# Side-chain changes in a minibinder against an AraC-type domain

A site rich in aromatic and aliphatic side chains, interspersed with charged ones, poses a problem of fit: a binder must cover oily surface without crowding it or stranding polar groups away from water. The target here is a bacterial AraC-type arabinose-binding/dimerisation domain-containing protein. All structures and binding outcomes below are computational predictions, and none comes from an experiment.

Target sequence: MAETQNDPLLPGYSFNAHLVTGLTPIEAQGYLDFFIDRPLGMKGYILNLTIRGEGVINNHGEQFVCRPGDMLLFPPGEIHHYGRHPDASEWYHQWVYFRPRAYWHEWLNWPTIFAQTGFFRPDEQWQARFGELFGQIVDAGQGRGAIPNCWR

Starting binder sequence: MKNIKVSILAAKSENGSYLILFDIIVDGEIDYLALYLTKNEEDAKKMEKKFERKAKEYKEEEE

Modelled complex:
């Protein structure tokens, strides 16, 4: 009955926890093949790493296609409108949602692709190691509603 | 007895930014997670050293 509220990959999940992580494995015509649409964003940050396929991010008439190795940062209140690129067969992306803290504005002042959406792509030499470490963080954060001490 | 894993990675982007990723995982769960991005190499090095000191504090508490 309330299964969508218990699955952070589906609409209706509340994101009340301090830290939520996940992997969203979108296949064309799969059950996750829909656009996330949060015109007022969320209260916290989302870090997004594309690991397979292509995603498309829309904001105020601008568009960005994200590819494996691309990392995006959505700060609090930033528009969320993204999904699988229509010409790609898939879009697999890992992500970390975390609550804002006073010091994050200083630490997470990323270069932007548009509006307030940040972008970072590691040099080729770092991509494998960065992907491994980010994946370990995502795995360690899955499946728990516990509030970690991770943002001090 | 806890299983503590600490990771620090400093990565440079193709556009000249530096990202410092630091995490502490205790018994398979995230206990500390920090990210810091800057275009200033000196600031990146300072933050990396700050995270290294925090990592030592965690290890010393387990000894």
């Amino acid at each position: 009955m309330a299964e969508t509220q218990n699955d952070p990959l589906l609409p209706g999940y509340s994101f009340n926890a301090h830290l939520v992580t996940g992997l969203t494995p979108i296949e064309a015509q799969g059950y996750l093949d829909f656009f996330i649409d949060r015109p007022l964003g969320m209260k916290g940050y989302i870090l997004n790493l594309t690991i397979r396929g292509e995603g498309v991010i829309n904001n105020h008439g601008e568009q960005f296609v994200c590819r494996p190795g691309d990392m995006l940062l959505f700060p609090p209140g930033e528009i969320h409108h993204y999904g699988r690129h229509p010409d790609a067969s898939e879009w697999y992306h890992q992500w970390v949602y975390f609550r804002p803290r006073a010091y994050w504005h200083e630490w997470l002042n990323w270069p932007t692709i548009f509006a307030q959406t940040g972008f970072f792509r590691p040099d080729e030499q770092w991509q494998a190691r960065f992907g491994e470490l980010f994946g370990q963080i995502v795995d360690a954060g899955q499946g728990r509603g516990a509030i970690p001490n991770c943002w001090r | 007895m806890k299983n503590i894993k600490v990771s620090i990675l400093a990565a440079k982007s193709e556009n000249g930014s530096y990202l410092i990723l630091f995490d502490i995982i205790v018994d398979g769960e995230i206990d500390y997670l920090a990210l810091y991005l800057t275009k200033n190499e000196e600031d990146a090095k300072k933050m990396e050293k700050k995270f290294e000191r925090k990592a030592k504090e965690y290890k010393e508490e387990e000894e």

The 63-residue binder faces the target with three strands and a helix. Every change is to the binder, and each variant is built on and compared with the current lead, initially the starting design.

## 1. Tyr32Gly/Ala34Leu

Tyr32Gly/Ala34Leu is expected to reduce affinity. In the binder's third strand, Gly32 gives up the tyrosine's contact with target Cys150, while Leu34 reaches target Tyr103, Trp104 and Trp107, where alanine made little contact. Binder Met47 also leaves target Trp107. Glycine's poor strand propensity may outweigh the added packing, though neither change is tested alone.

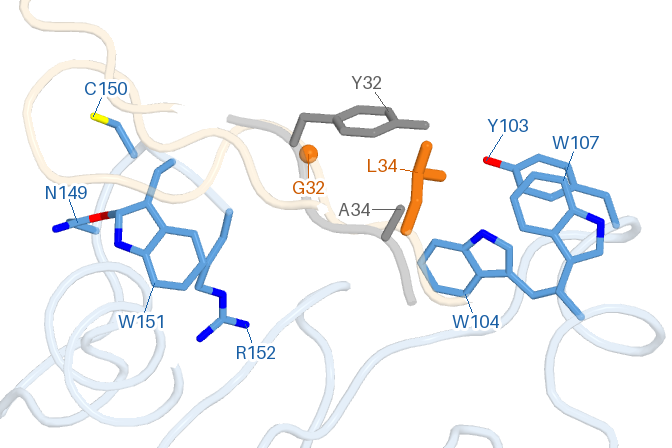
Ala34Leu and Tyr32Gly near target Trp104, Trp107 and Cys150, with old side chains gray, new ones orange and target residues blue. The close-ups each come from a single predicted structure, whose polar contacts are dashed; the text follows the consensus of the predictions, so the two can differ.

## 2. Leu21Phe/Ile30Gly

A large reduction in affinity is expected from Leu21Phe/Ile30Gly. In the second strand, Phe21 keeps target Phe130 and Ile137 but loses Leu133. Ile30 rested against target Leu19, Ile137, Ala140 and Gly141, whereas glycine offers only a backbone hydrogen bond to Ala140. Leaving that nonpolar patch uncovered is a plausible cost.

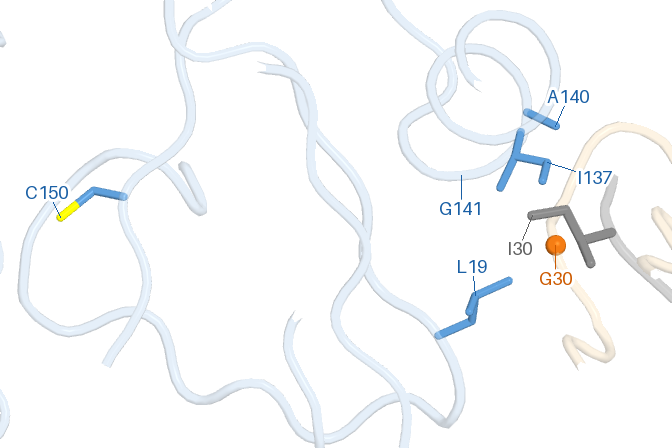
Ile30Gly beside target Leu19, Ile137, Ala140 and Gly141.

## 3. Glu14Asp/Glu29Ser

Glu14Asp/Glu29Ser is expected to leave affinity about the same. In the binder loop, the shorter Asp14 loses a salt bridge and a backbone hydrogen bond with target Arg121 and remains near the like-charged Asp123. Ser29 drops the salt bridge to target Arg144. These ion pairs apparently contribute little, perhaps because water competes for them.

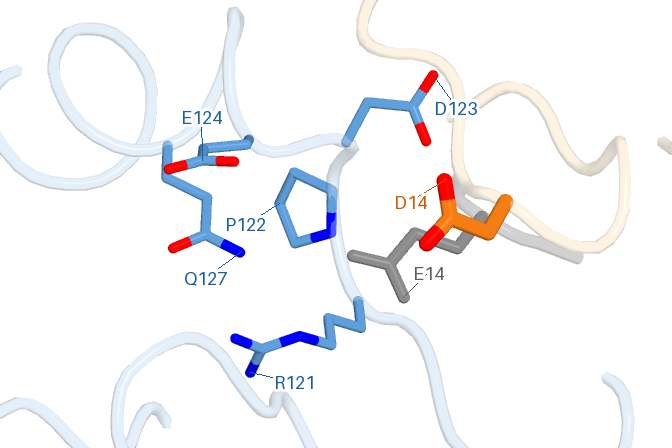
Glu14Asp beside target Arg121 and Asp123.

## 4. Tyr32Ile/Leu33Phe

Tyr32Ile/Leu33Phe is expected to enhance affinity and becomes the current lead. Leu33 touched target Ile137, Cys150 and Trp151. Phenylalanine retains Ile137 and trades the other two for Val96 and Phe98 on a target strand, suggesting that the ring reaches further into a hydrophobic recess. Ile32 loses the contact with target Cys150, but its branched side chain may support the binder's strand. The two contributions cannot be separated.

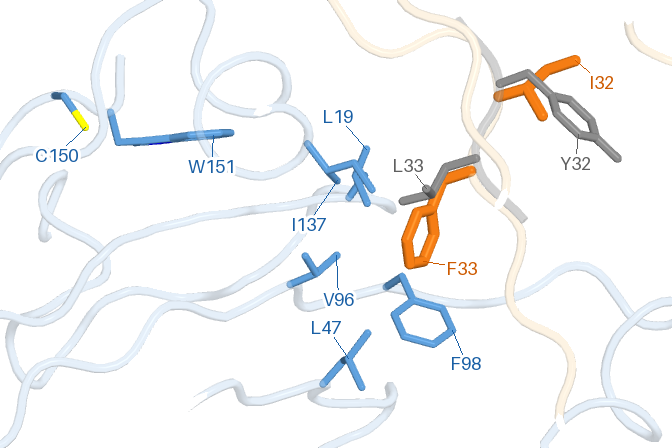
Leu33Phe and Tyr32Ile with target Val96, Phe98, Ile137 and Cys150.

## 5. Ser17Asn/Phe51Leu

With Ser17Asn/Phe51Leu, affinity is expected to fall. Asn17, in the second strand, adds target Pro111 to the existing Phe120 contact. In the binder helix, Phe51 lay against target Trp107, while leucine touches Trp151 instead. Loss of the aromatic pairing is one possible explanation.

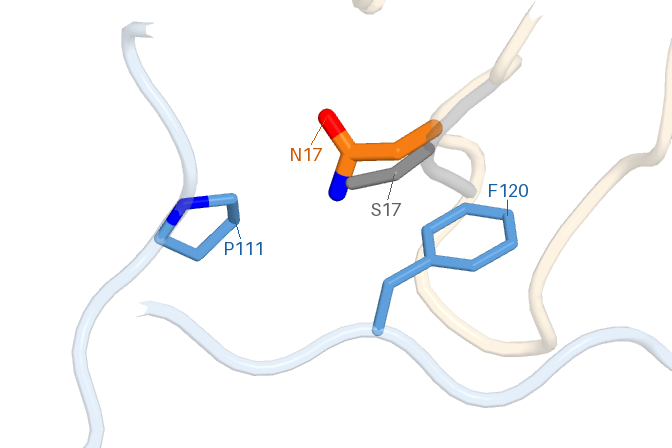
Ser17Asn beside target Pro111 and Phe120.

## 6. Ser7Asn/Glu29Trp/Ala34Ile

No appreciable shift in affinity is expected for Ser7Asn/Glu29Trp/Ala34Ile. Asn7 gains a hydrogen bond to target Gln136, Trp29 meets target Gly143, and Ile34 extends from target Trp104 to Trp107 and Trp151. However, binder Lys5 loses its bond to Gln136, and binder Met47 and Phe51 leave Trp107. The new contacts seem largely to replace old ones.

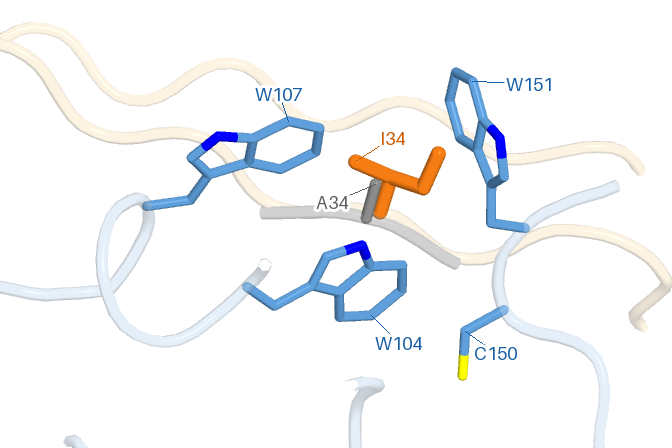
Ala34Ile among target Trp104, Trp107 and Trp151.

## 7. Leu37Ile/Met47Gln

Leu37Ile/Met47Gln is expected to have little effect on affinity. Ile37 preserves the backbone hydrogen bond to target Trp107 and the packing with Trp110 and Phe120, exchanging Pro111 for Leu108 and Asn109. The polar Gln47 only grazes Trp107, so the methionine's contact there appears dispensable.

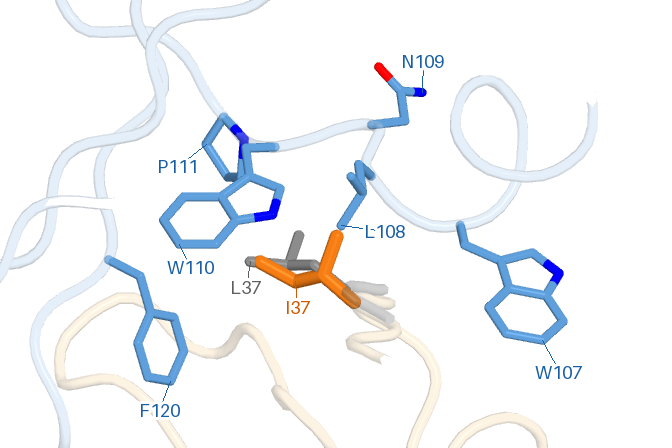
Leu37Ile along target Trp107, Trp110 and Phe120.

## 8. Tyr18Leu/Glu29Phe/Tyr36Ile

Reduced affinity is expected for Tyr18Leu/Glu29Phe/Tyr36Ile. Binder positions 18 and 29 scarcely engage the target before or after. Ile36 touches target Trp104 as well as Trp107, but lacks the tyrosine ring, and binder Phe51 loses Trp107. Poorer aromatic cover of that tryptophan may contribute, although the contacts identify no clear cause.

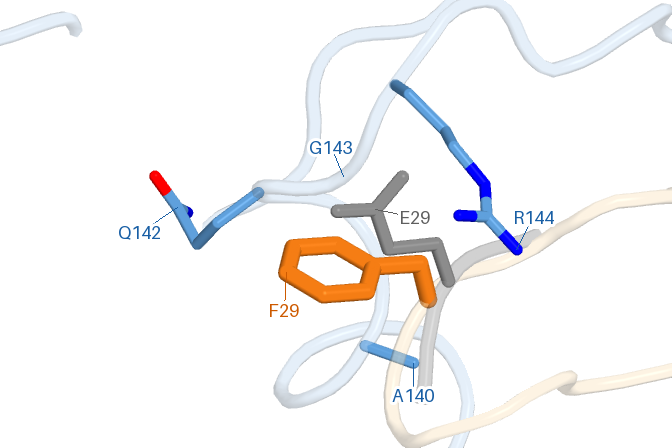
Glu29Phe near target Ala140, Gln142 and Arg144.

## 9. Lys12Arg/Glu14Lys/Phe33Arg

Lys12Arg/Glu14Lys/Phe33Arg is expected to reduce affinity sharply, and no reliable bound arrangement emerges. In the current lead, Lys12 and Glu14 make backbone-mediated hydrogen bonds with target Asp123, while Phe33 sits against target Val96, Phe98 and Ile137. Burying arginine's charge among those nonpolar groups is the likeliest difficulty, though this is an inference from the earlier structure.

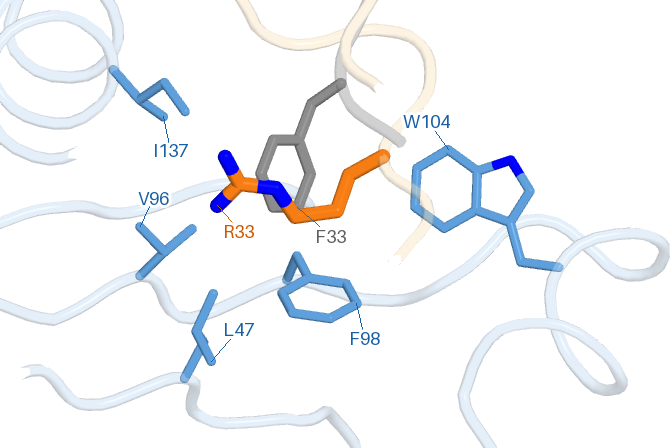
Phe33Arg with target Val96, Phe98 and Ile137.

## 10. Leu19Arg/Asp23Gln

For Leu19Arg/Asp23Gln, the expected reduction in affinity is large, and the binder cannot be placed with confidence. Both positions lie in the second strand, where Asp23 touched target Ile137 and binder Leu19 nestled among target Trp110, Phe120 and Phe130. Arginine would probably shed water in that aromatic pocket without finding a counter-charge.

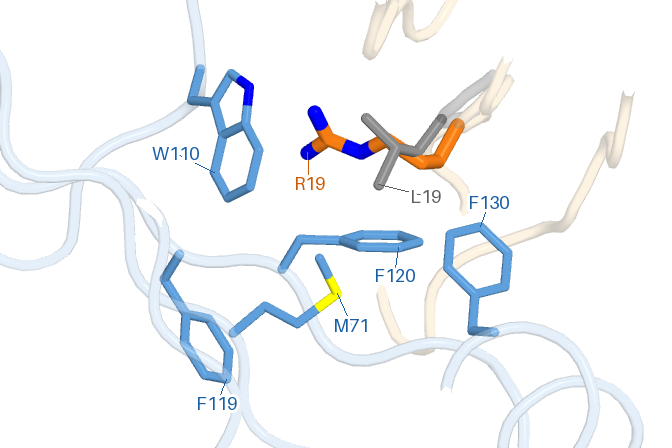
Leu19Arg near target Trp110, Phe120 and Phe130.

## 11. Leu19Phe/Glu29Asn

Affinity is expected to decrease with Leu19Phe/Glu29Asn. Phe19 keeps the leucine's aromatic partners and adds target Met71, while position 29 remains at the margin near target Ala140. The contacts do not explain the decline. The pocket may suit leucine's shape better than a rigid ring.

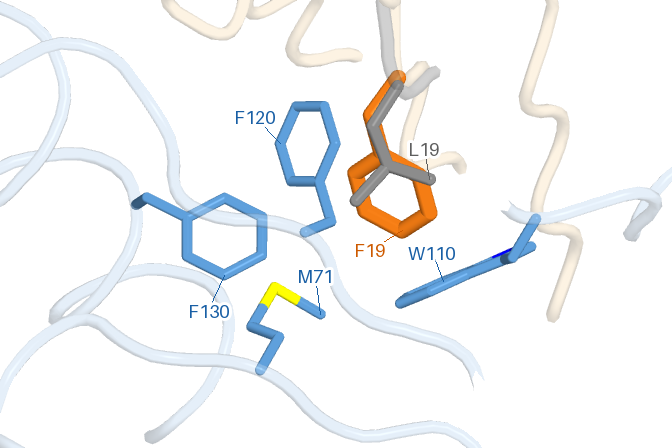
Leu19Phe among target Met71, Trp110, Phe120 and Phe130.

## 12. Glu14Asn/Leu35Val

Glu14Asn/Leu35Val is expected to enhance affinity, and both changes are carried forward. Asn14 keeps the hydrogen bond involving the backbone at target Asp123 while removing a nearby like charge. Val35 retains target Leu47 but releases Leu108 and Trp110, and binder Phe33 gains target Trp104. The smaller, strand-favoring valine may let its neighbors settle more closely, but the gain belongs to the pair.

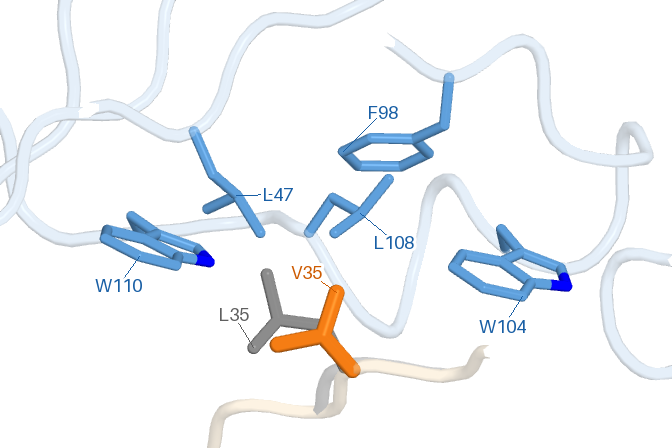
Leu35Val with target Leu47, Trp104, Leu108 and Trp110.

## 13. Phe22Glu/Glu29Lys/Ile30Leu

Enhanced affinity is expected from Phe22Glu/Glu29Lys/Ile30Leu, which becomes the current lead. Glu22 touches target Trp151 as phenylalanine did, and Lys29 forgoes a salt bridge to target Arg144 that comes and goes between models. Leu30 keeps target Leu19 and the backbone bond to Ala140, exchanging Ile137 for Gly141. Elsewhere, binder Leu21 gains target Phe134 and Ile137, and binder Ser7 bonds to Gln136. Better seating along this target helix may account for the result.

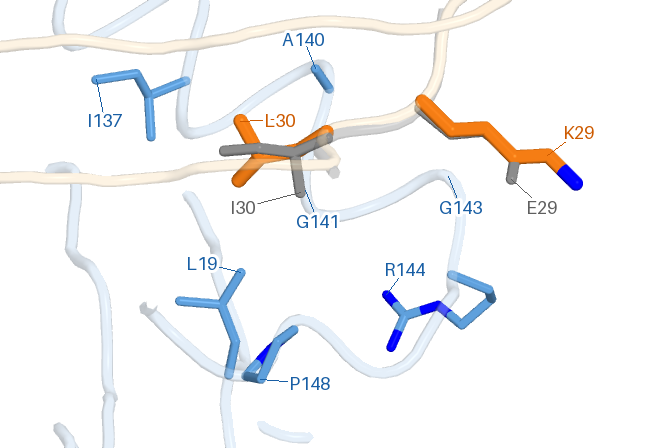
Ile30Leu and Glu29Lys near target Leu19, Ala140, Gly141 and Arg144.

## 14. Leu9Gln/Leu21Thr

Leu9Gln/Leu21Thr is expected to reduce affinity greatly. In the first strand, Leu9 covered target Trp126, Arg129 and Phe130, whereas glutamine touches only Leu133. Thr21 retains target Phe130 but loses Leu133, Phe134 and Ile137. Hydrogen bonds from binder Lys5, Ser7 and Asp23 to target Gln136 also disappear, suggesting that polar replacements loosen the whole contact with this hydrophobic helical face.

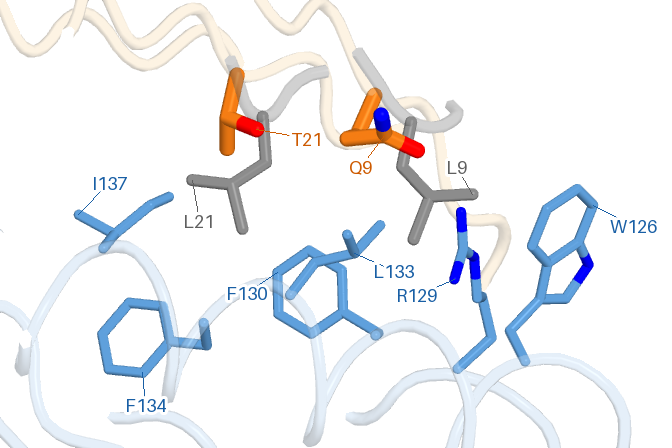
Leu21Thr and Leu9Gln against target Trp126, Phe130, Leu133 and Ile137.

## 15. Asn14Glu/Ser17Asn/Leu37Phe

Asn14Glu/Ser17Asn/Leu37Phe is expected to leave affinity essentially unchanged. Glu14 restores the like charge near target Asp123, and Asn17 only brushes target Pro111 and Phe120. Phe37 reproduces the leucine's packing with target Trp110, Pro111 and Phe120 and its backbone bond to Trp107. Position 37 thus appears to accept several hydrophobic shapes.

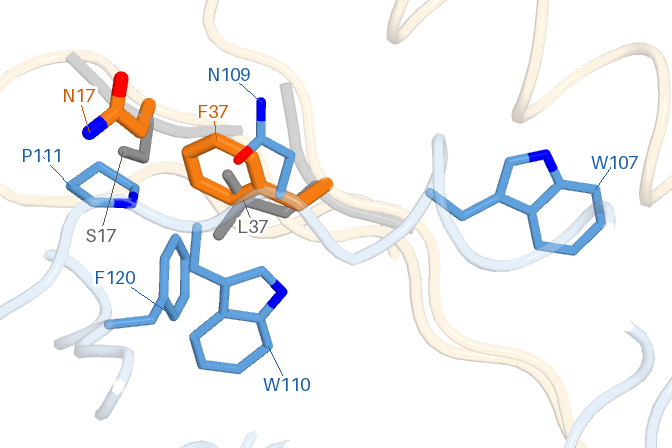
Leu37Phe and Ser17Asn beside target Trp110, Pro111 and Phe120.

## 16. Asn14Glu/Tyr18Phe/Asp31Glu

Affinity is expected to hold steady with Asn14Glu/Tyr18Phe/Asp31Glu. Glu14 again approaches target Asp123, now with a backbone hydrogen bond to Arg121 as well. Neither ring at binder position 18 makes lasting contact, and Glu31 loses the aspartate's salt bridge to target Arg152. The repeated tolerance of Glu14 hints that charge relief was not the main benefit in variant 12.

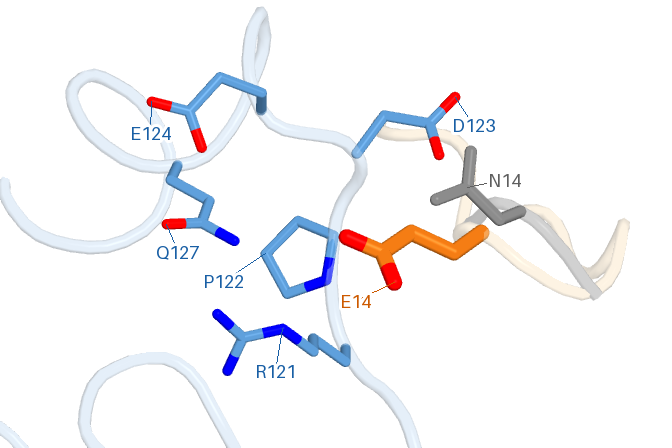
Asn14Glu near target Arg121 and Asp123.

## 17. Ala10Ile/Leu19Ile/Ile32Arg

A steep reduction in affinity is expected for Ala10Ile/Leu19Ile/Ile32Arg, which yields no trustworthy model of the complex. Ala10 only skimmed target Trp126, and Ile32 likewise Cys150 and Trp151, while binder Leu19 occupied the pocket of target Trp110, Phe120 and Phe130. Isoleucine's branching may fit that pocket poorly, or the other changes may disturb the binder's fold.

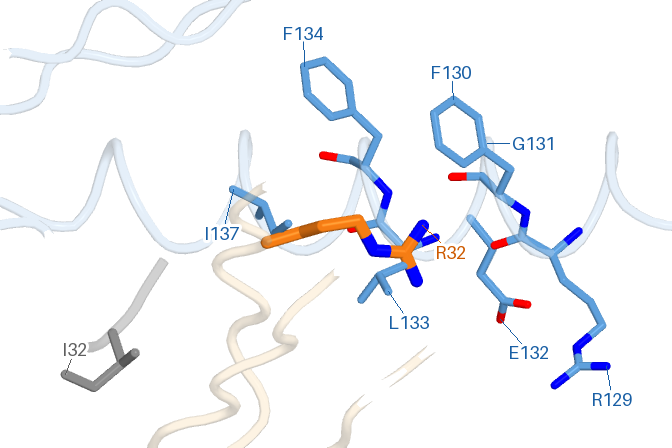
Ile32Arg, with the variant laid onto the earlier design's pose and target Phe130, Leu133 and Ile137 drawn.

## The resulting design and the preferences of the site

Variant 13 is the best design overall, carrying Glu14Asn/Phe22Glu/Glu29Lys/Ile30Leu/Tyr32Ile/Leu33Phe/Leu35Val. It is expected to have much higher affinity than the starting binder, and its interface is predicted with confidence.

Final binder sequence: MKNIKVSILAAKSNNGSYLILEDIIVDGKLDIFAVYLTKNEEDAKKMEKKFERKAKEYKEEEE

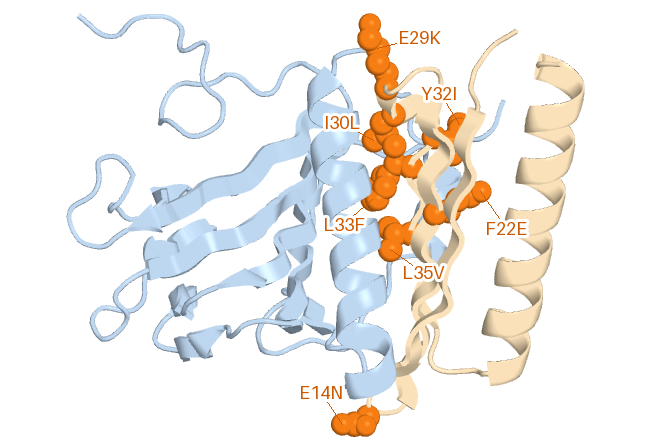
The whole final complex, with the target pale blue, the binder pale orange and side chains that differ from the start as orange spheres.

The predictions favor a continuous, closely fitted hydrophobic face, although every change was tested alongside others. Leucines at binder positions 9 and 21 cover the target's helical surface from Trp126 to Ile137. Binder position 19 favors leucine among target Trp110, Phe120 and Phe130, since variants with arginine, phenylalanine or isoleucine all fare worse. In the third strand, the preferred set is Leu30 by target Ala140, Phe33 against target Val96 and Phe98, and a compact Val35, with a hydrophobic residue at 37. Aromatic residues at binder positions 36 and 51 appear worth keeping beside target Trp107.

Polar binder residues at 5, 7 and 23 supply hydrogen bonds to target Gln136, and backbone bonds to target Trp107, Asp123 and Ala140 accompany the packing. Binder positions 14 and 29 are comparatively permissive, and peripheral salt bridges appear to add little. The predictions disfavor charged or polar side chains at the hydrophobic anchors, glycine in the third strand, and extra bulk that merely displaces existing contacts.